The target was a type 11 methyltransferase from Ruminococcus.

Target sequence: MNLMFFEYVKNALNRRKESNEHYAAARQFIKAPIGGRLLDIGIGSDTMLQKLSDKPLDLYGIDISPSDRSRSIDEIALMGQADIEELPYFDNFFDCVTTLYTPPLWKDKKAALCEILRVLKTDGRFVCVFTFDSDTGLGTPPRDLREKARAAGFRNVAVKILRTEGSYLLTGDKPC

Starting minibinder: SMTLREAVEQLLEEYAGSDPDEFLYAAALSREFIEAHSPAGELEELGEDEFEAAFRAVDEQVEKYRRRR

The predicted pose of the binder on its target:
């Protein structure tokens, strides 16, 4: 139990330390017009937004908390507070949504994907970088996330294997 | 031998000096591991007392970290 716990967490963190590849991959798959709105869903940092600051996009960021609904002053100042299953945006608002490493925080993966689909414009793109450890069976299985994205209503759902072991990129588009 | 609660405490204390998103990711992965092994999880290796103690350890370490920032 404890050896498997340490191995799982440390291996996933080590994959994240190679994160320049993951941010570059996510950036490569963004689809948005000049001046288009992009939302990055993060966990305590604006690193993806910084990596996109040279693009001609209207950038938005939110932070999804791993703790309960109470908020410290530091969390309020970091990013807008949101539950990924209740994003504080109108329907059809974003041309693109990105998220890296957040699926472990999603309480209900289908509900989260439905909410991301809701805030996307028609033809808007979702880009997600995530991990799965096939040895322990922990993380977000690529097939499972692909199936849940399709069930939520995304079209053109594809999963790419990244160079870092156990790392994946999912893309999907909002239909019509 | 170490309990899962103690393992969570040790790991998250190790990452308490890291940047915020690395620490928070470690906490999120710890929660995912505990959920997978809980009585309601797919692996079903933890009893309710051990499950609750491990979750409490995550929440306590996150709160401790946030108070230091």
């Amino acid at each position: 139990m404890n050896l498997m716990f340490f191995e799982y967490v440390k291996n996933a963190l080590n994959r994240r330390k190679e994160s320049n590849e993951h941010y570059a991959a996510a950036r490569q798959f963004i689809k948005a017009p000049i001046g288009g709105r992009l939302l990055d869903i993060g966990i305590g940092s604006d690193t993806m937004l910084q990596k996109l600051s040279d693009k001609p996009l209207d950038l938005y960021g939110i932070d999804i908390s791993p703790s309960d609904r109470s908020r410290s002053i530091d969390e309020i100042a970091l990013m807008g507070q949101a539950d990924i299953e209740e994003l504080p945006y109108f329907d059809n608002f974003f041309d693109c949504v990105t998220t890296l490493y957040t699926p472990p925080l999603w309480k209900d993966k289908k509900a989260a994907l439905c909410e991301i689909l809701r805030v996307l414009k028609t033809d808007g793109r979702f880009v997600c970088v995530f991990t799965f450890d096939s040895d322990t069976g922990l993380g977000t299985p690529p097939r499972d996330l692909r199936e849940k994205a399709r069930a939520a209503g995304f079209r053109n759902v594809a999963v790419k294997i990244l160079r870092t072991e156990g790392s994946y990129l999912l893309t999907g588009d909002k239909p019509c | 031998s170490m309990t899962l609660r103690e393992a969570v405490e040790q790991l998250l204390e190790e990452y308490a000096g890291s940047d915020p998103d690395e620490f928070l990711y470690a906490a999120a992965l710890s929660r995912e591991f505990i959920e997978a092994h809980s009585p309601a999880g797919e692996l079903e290796e933890l009893g309710e007392d051990e499950f609750e103690a491990a979750f409490r350890a995550v929440d306590e370490q996150v709160e401790k970290y946030r108070r230091r920032r």

All structures and outcomes here were computed rather than measured, with each effect judged by comparing predicted interfaces.

The first mutant carried R66K, in the binder's third helix, where Arg66 hydrogen-bonded to the target's Ser65 and Ser67. The change was predicted to be tolerated, with no real gain, and the parent stayed. Lys66 only grazed the target's Ser70, so those hydrogen bonds apparently counted for little.

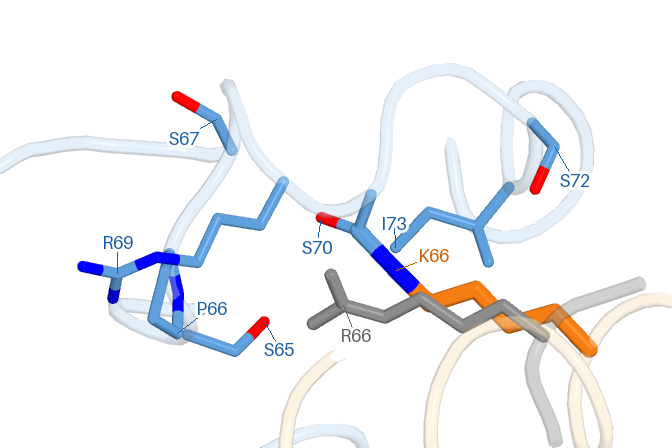
R66K near target Ser65, Pro66, Ser67 and Ser70, with the old side chain gray, the new one orange and target residues blue. These views use one predicted model apiece and draw its polar contacts as dashes; the text goes by what most predictions agree on, which may be fewer bonds.

M2K, L4N and A26I came together. The binder's Met2 lay against target Phe6 and made a backbone hydrogen bond to Asn2, while Leu4 touched target Phe5 and Ala26 touched target Leu13. This mutant was a poorer predicted binder and was dropped. It could not be placed reliably on the target. Polar groups beside the phenylalanines or crowding at Leu13 could each have been responsible.

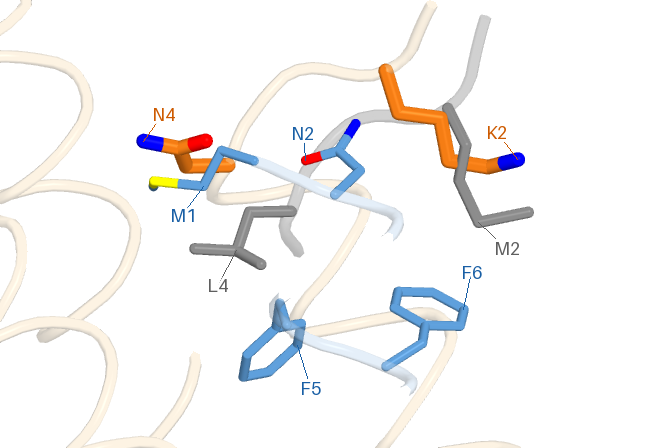
L4N and M2K beside target Met1, Asn2, Phe5 and Phe6.

R69Q altered the binder's C-terminal residue, which had no consistent contact with the target. It was predicted to stabilize the complex greatly, and this mutant became the parent. Gln69 made no lasting contact either, although binder Arg66 gained a hydrogen bond to the backbone of target Pro66. The effect may have been indirect, and the contacts do not explain its size.

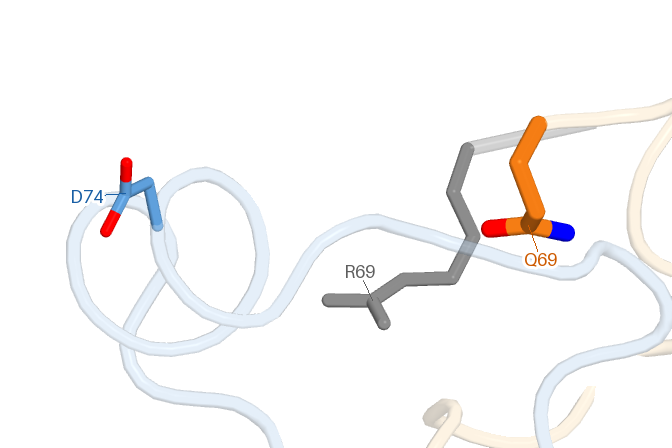
R69Q with target Asp74.

The next mutant combined A7F, E32M and L43A. The binder's Ala7 sat against target Asn2, Phe5 and Phe6. Glu32 hydrogen-bonded to target Tyr8 and touched Pro104 and Gly139, and Leu43, in a loop, rested on target Leu138. The combination came out far behind in the prediction and was discarded. No dependable binding arrangement emerged. A ring in alanine's small space, a missing hydrogen bond and reduced loop packing were all plausible causes, but could not be separated.

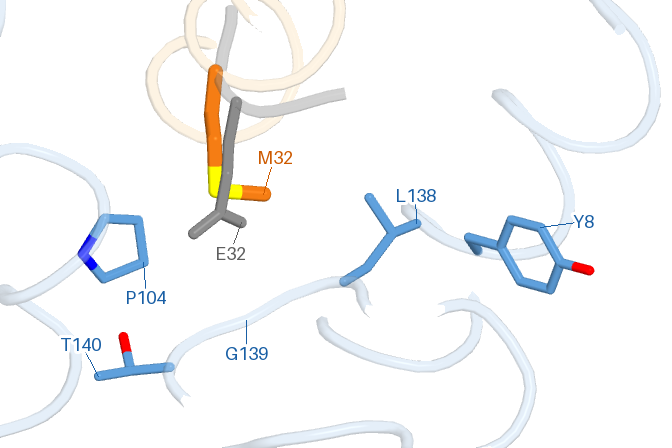
E32M among target Tyr8, Pro104, Leu138, Gly139 and Thr140.

R66K was tried again, with binder Arg66 now bonded to the backbone of target Pro66 and lying against Ser67. This time it was predicted to destabilize the complex, so arginine stayed. Lysine kept the Ser67 contact but lost the hydrogen bond, and binder Leu24 came away from target Ser65. Those losses probably accounted for the setback.

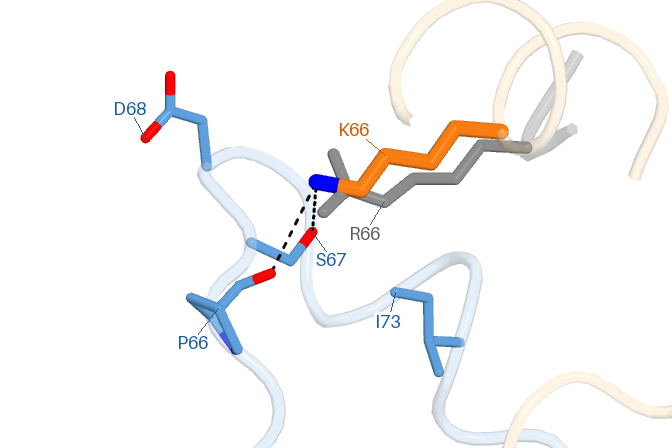
R66K near target Pro66, Ser67 and Asp68.

Q10N, E14A and L29T changed the first two helices. The binder's Gln10 touched target Phe6, Glu14 formed a salt bridge with target Lys10, and Leu29 nestled against target Tyr8, Val9 and Ala12. By the model, this mutant was much less likely to bind, and it was set aside. Asn10 and Ala14 made no regular contacts, Thr29 fell short of Ala12, and binder Leu11 lost its contact with Lys10. Shortening all three side chains seemed to cost both packing and charge pairing, with each one's share unknown.

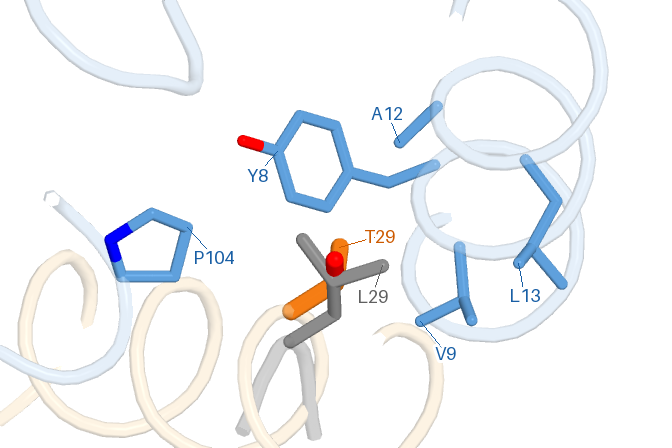
L29T facing target Tyr8, Val9, Ala12, Leu13 and Pro104.

V8F enlarged a first-helix residue that leaned on target Phe5. The mutation was predicted to be severely damaging, and valine was retained. The mutant had no convincing placement on the target, perhaps because a second aromatic ring could not fit beside Phe5 without disturbing the binder's helices.

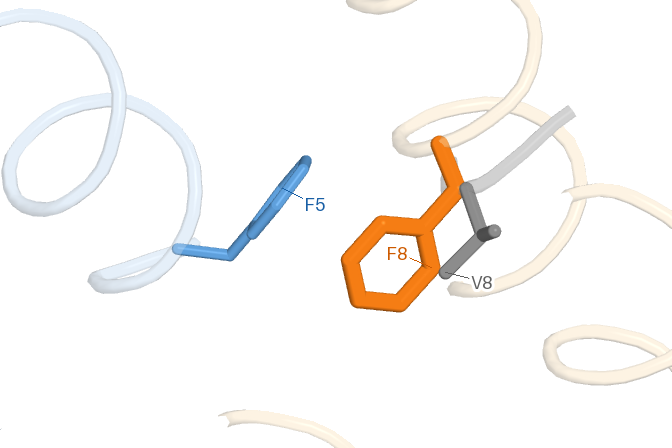
V8F next to target Phe5.

L29V, on its own, shortened the second-helix leucine that met target Tyr8, Val9 and Ala12. The result was a poorer predicted binder, leaving the parent unchanged. Valine still touched all three, and binder Tyr25 gained a contact with Ala12. Like threonine, valine is short and beta-branched, so it probably filled this site less fully and suited the helix less well than leucine.

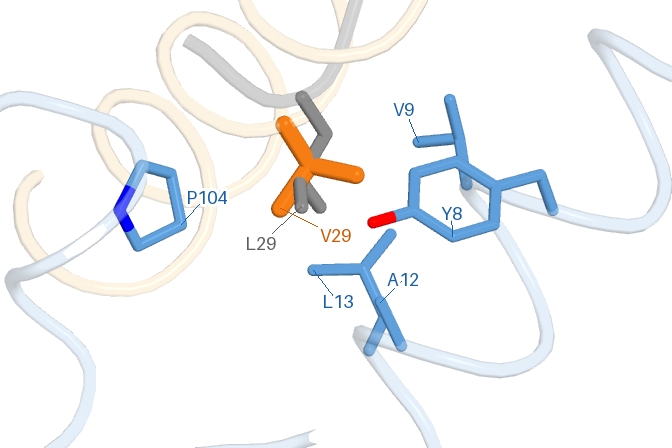
L29V facing target Tyr8, Val9, Ala12, Leu13 and Pro104.

Y25F removed the hydroxyl from binder Tyr25, which lay among target Leu13, Arg16, Ile43, Tyr101 and Pro104. The mutant came out behind in the prediction and was not kept. Phenylalanine preserved every contact but Pro104. Tyrosine had shown no hydrogen bond, so its advantage may have been a closer fit to the site.

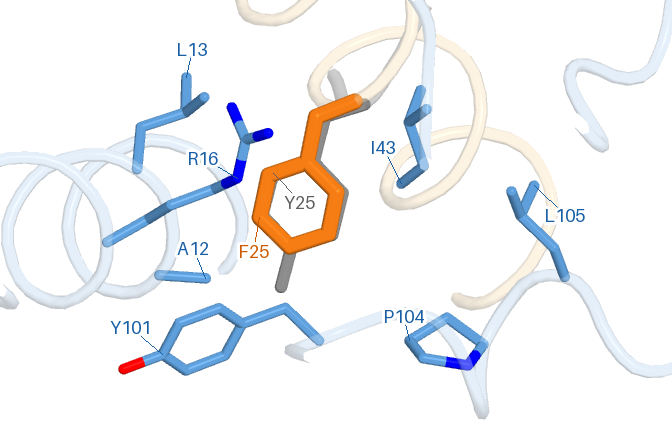
Y25F surrounded by target Leu13, Arg16, Ile43, Tyr101 and Pro104.

P20A, L24Y and F55L followed as a set. Of these binder residues, only Leu24 regularly touched the target, at Ser65. Together the mutations were predicted to be advantageous, and all three entered the parent. Tyr24 spread across target Ser65, Pro66 and Ser67, while Ala20 and Leu55 stayed off the interface. Binder Gln10 lost target Phe6, and Arg66 lost Ser67. An aromatic ring lying along a proline-containing loop was a plausible source of the gain, though the other mutations could have helped through the binder's fold.

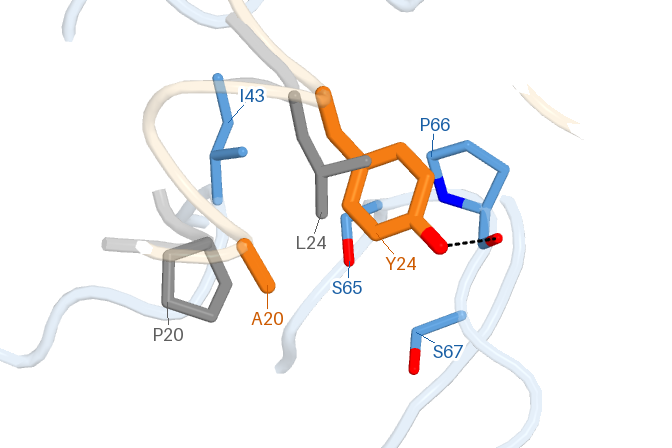
L24Y and P20A with target Ile43, Ser65, Pro66 and Ser67.

E44A trimmed a binder loop residue that just brushed target Met1. The prediction was essentially unchanged, and the parent stood. Ala44 had no persistent contact, binder Glu45 picked up Met1, and Leu43 left target Leu138. These peripheral contacts appeared to be easily traded.

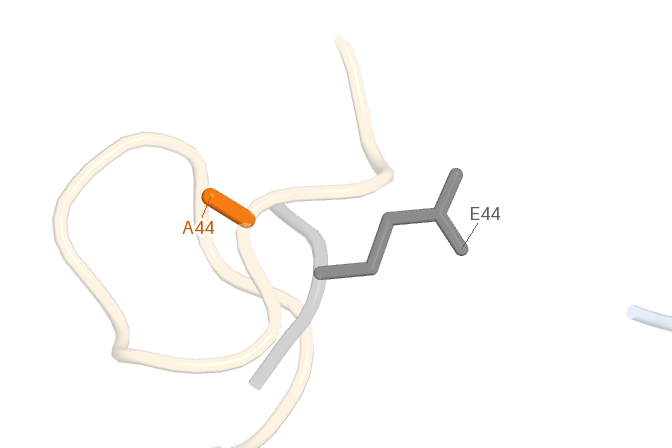
E44A, with no target residue near enough to be drawn.

A28L added bulk in the second helix, where binder Ala28 faced target Pro104 and Leu105. It was predicted to destabilize the complex badly and was rejected. Leucine touched the same pair, but binder Tyr24 lost target Ser65 and Glu32 lost Gly139. Despite a new hydrogen bond from binder Tyr25 to the backbone of target Tyr101, the larger side chain probably forced the helix out of its preferred seat.

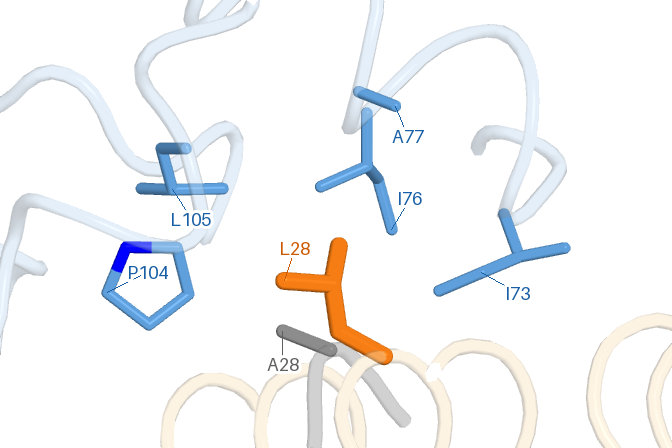
A28L near target Ile73, Ile76, Ala77, Pro104 and Leu105.

A28T made a smaller addition to that alanine, again opposite target Pro104 and Leu105. This mutant was far less likely to bind, by the model, so alanine remained. Threonine kept both contacts, but binder Leu29 lost target Pro104 and the salt bridge from binder Glu22 to target Lys17 broke. Binder Glu32 exchanged its packing on target Gly139 for a hydrogen bond to that residue's backbone. Together with the leucine result, this suggested room for little more than a methyl group.

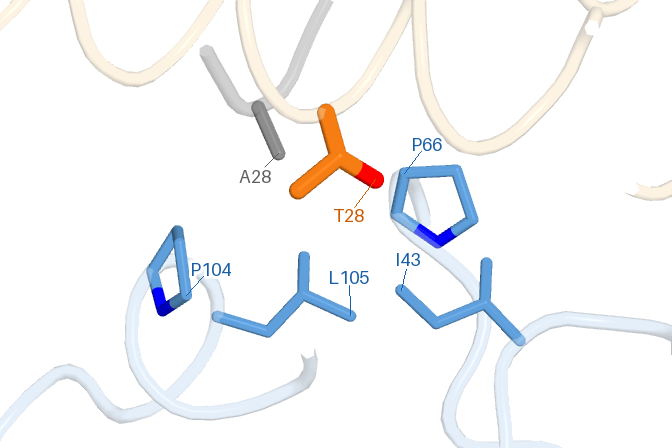
A28T near target Ile43, Pro66, Pro104 and Leu105.

Y25W put a larger ring in place of binder Tyr25, which in this parent contacted target Leu13, Arg16, Ile43 and Tyr101. The mutant was a much poorer predicted binder and went no further. Tryptophan reached the same residues, but its neighbors shifted: binder Ala26 lost target Leu13, and Leu29 moved from Pro104 to Leu13. With phenylalanine also behind, the site seemed closely matched to tyrosine's size and shape.

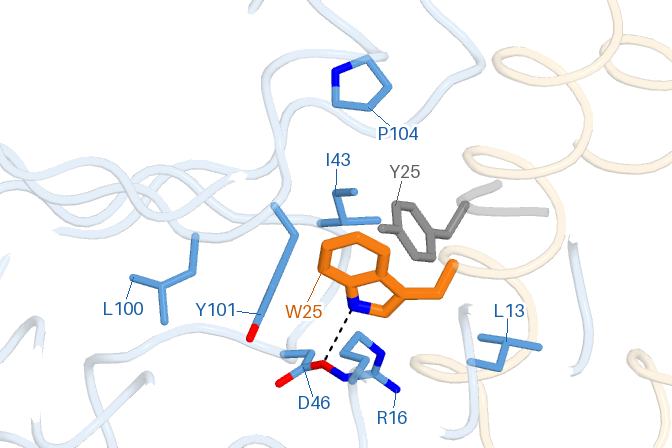
Y25W surrounded by target Leu13, Arg16, Ile43, Tyr101 and Pro104.

R66K returned in the Tyr24-containing parent, where binder Arg66 formed a salt bridge with target Asp68. Here it came out ahead in the prediction and was carried forward. Lys66 gave up Asp68 but settled against target Pro66 and hydrogen-bonded to its backbone. Binder Asp21 also came against target Asp46, a like-charge pairing unlikely to help. In both comparisons where R66K mattered, the side chain bonded to the Pro66 backbone was favored, suggesting that this bond counted for more than the choice of basic residue.

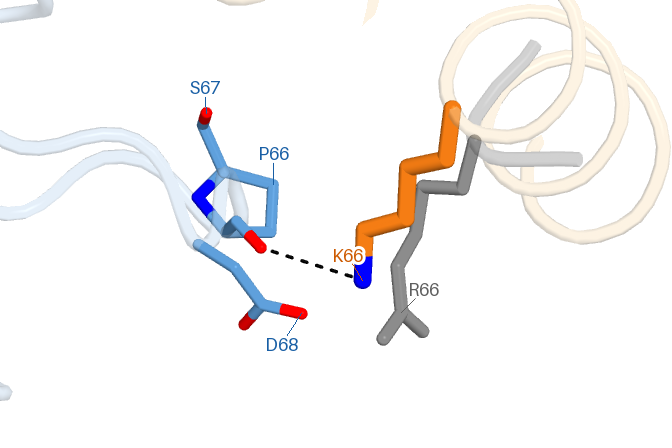
R66K beside target Pro66, Ser67 and Asp68.

E32D shortened binder Glu32, which hydrogen-bonded to target Tyr8 and lay against Pro104 and Gly139. The mutation was predicted to be damaging, and glutamate was kept. Aspartate preserved the hydrogen bond but lost both packing contacts, and binder Ala26 slipped off target Leu13. Glutamate's extra methylene probably allowed it to bond and pack at once.

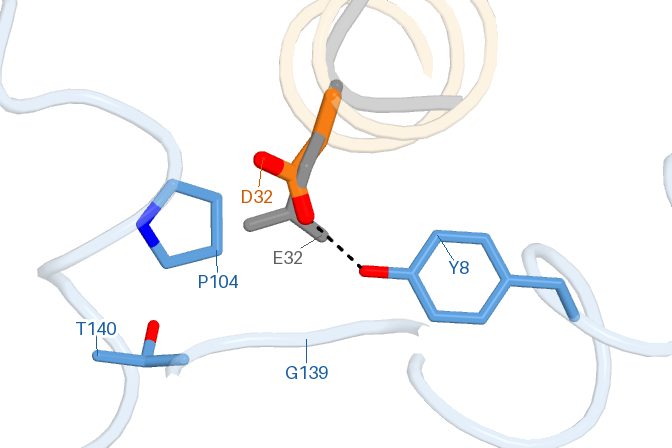
E32D with target Tyr8, Pro104, Gly139 and Thr140.

The best design overall carried P20A, L24Y, F55L, R66K and R69Q. It was a far better predicted binder than the starting design, with a confidently modelled interface.

Final minibinder: SMTLREAVEQLLEEYAGSDADEFYYAAALSREFIEAHSPAGELEELGEDEFEAALRAVDEQVEKYKRRQ

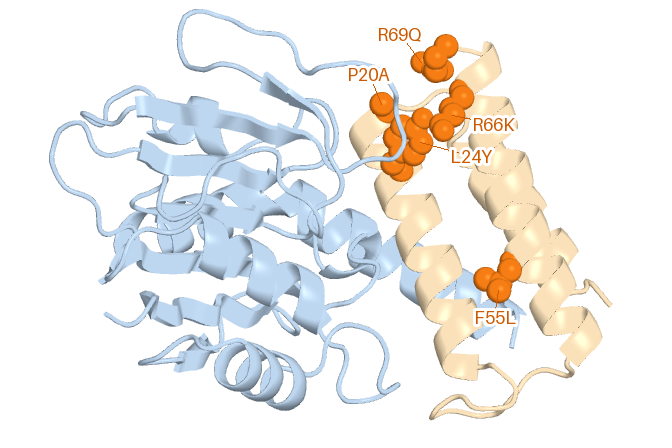
The whole final complex, with the target pale blue, the binder pale orange and side chains that differ from the start as orange spheres.

The predictions favored a close, largely hydrophobic fit along the target's N-terminal helix. Binder Leu4, Ala7, Val8 and Leu11 gathered around target Phe5, while Phe33, never varied, covered Met1, Met4, Phe5, Tyr8 and Leu138. Salt bridges from binder Glu14, Asp21 and Glu22 to target Lys10, Arg16 and Lys17 accompanied this packing, though none was tested alone.

The clearest preferences lay on the binder's second helix: tyrosine at 25 between target Leu13 and Tyr101, alanine at 28 against Pro104 and Leu105, leucine at 29 against Tyr8, Val9 and Ala12, and glutamate at 32 reaching Tyr8. At the target's Ser65–Ser67 loop, the model favored the set of mutations that included Tyr24, along with whichever basic residue at binder position 66 reached the Pro66 backbone. It also preferred glutamine to arginine at binder position 69, for unclear reasons. The changes to avoid, on these predictions, were added bulk at binder positions 8, 25 and 28, loss of the Tyr25 hydroxyl, and shorter side chains at 29 and 32.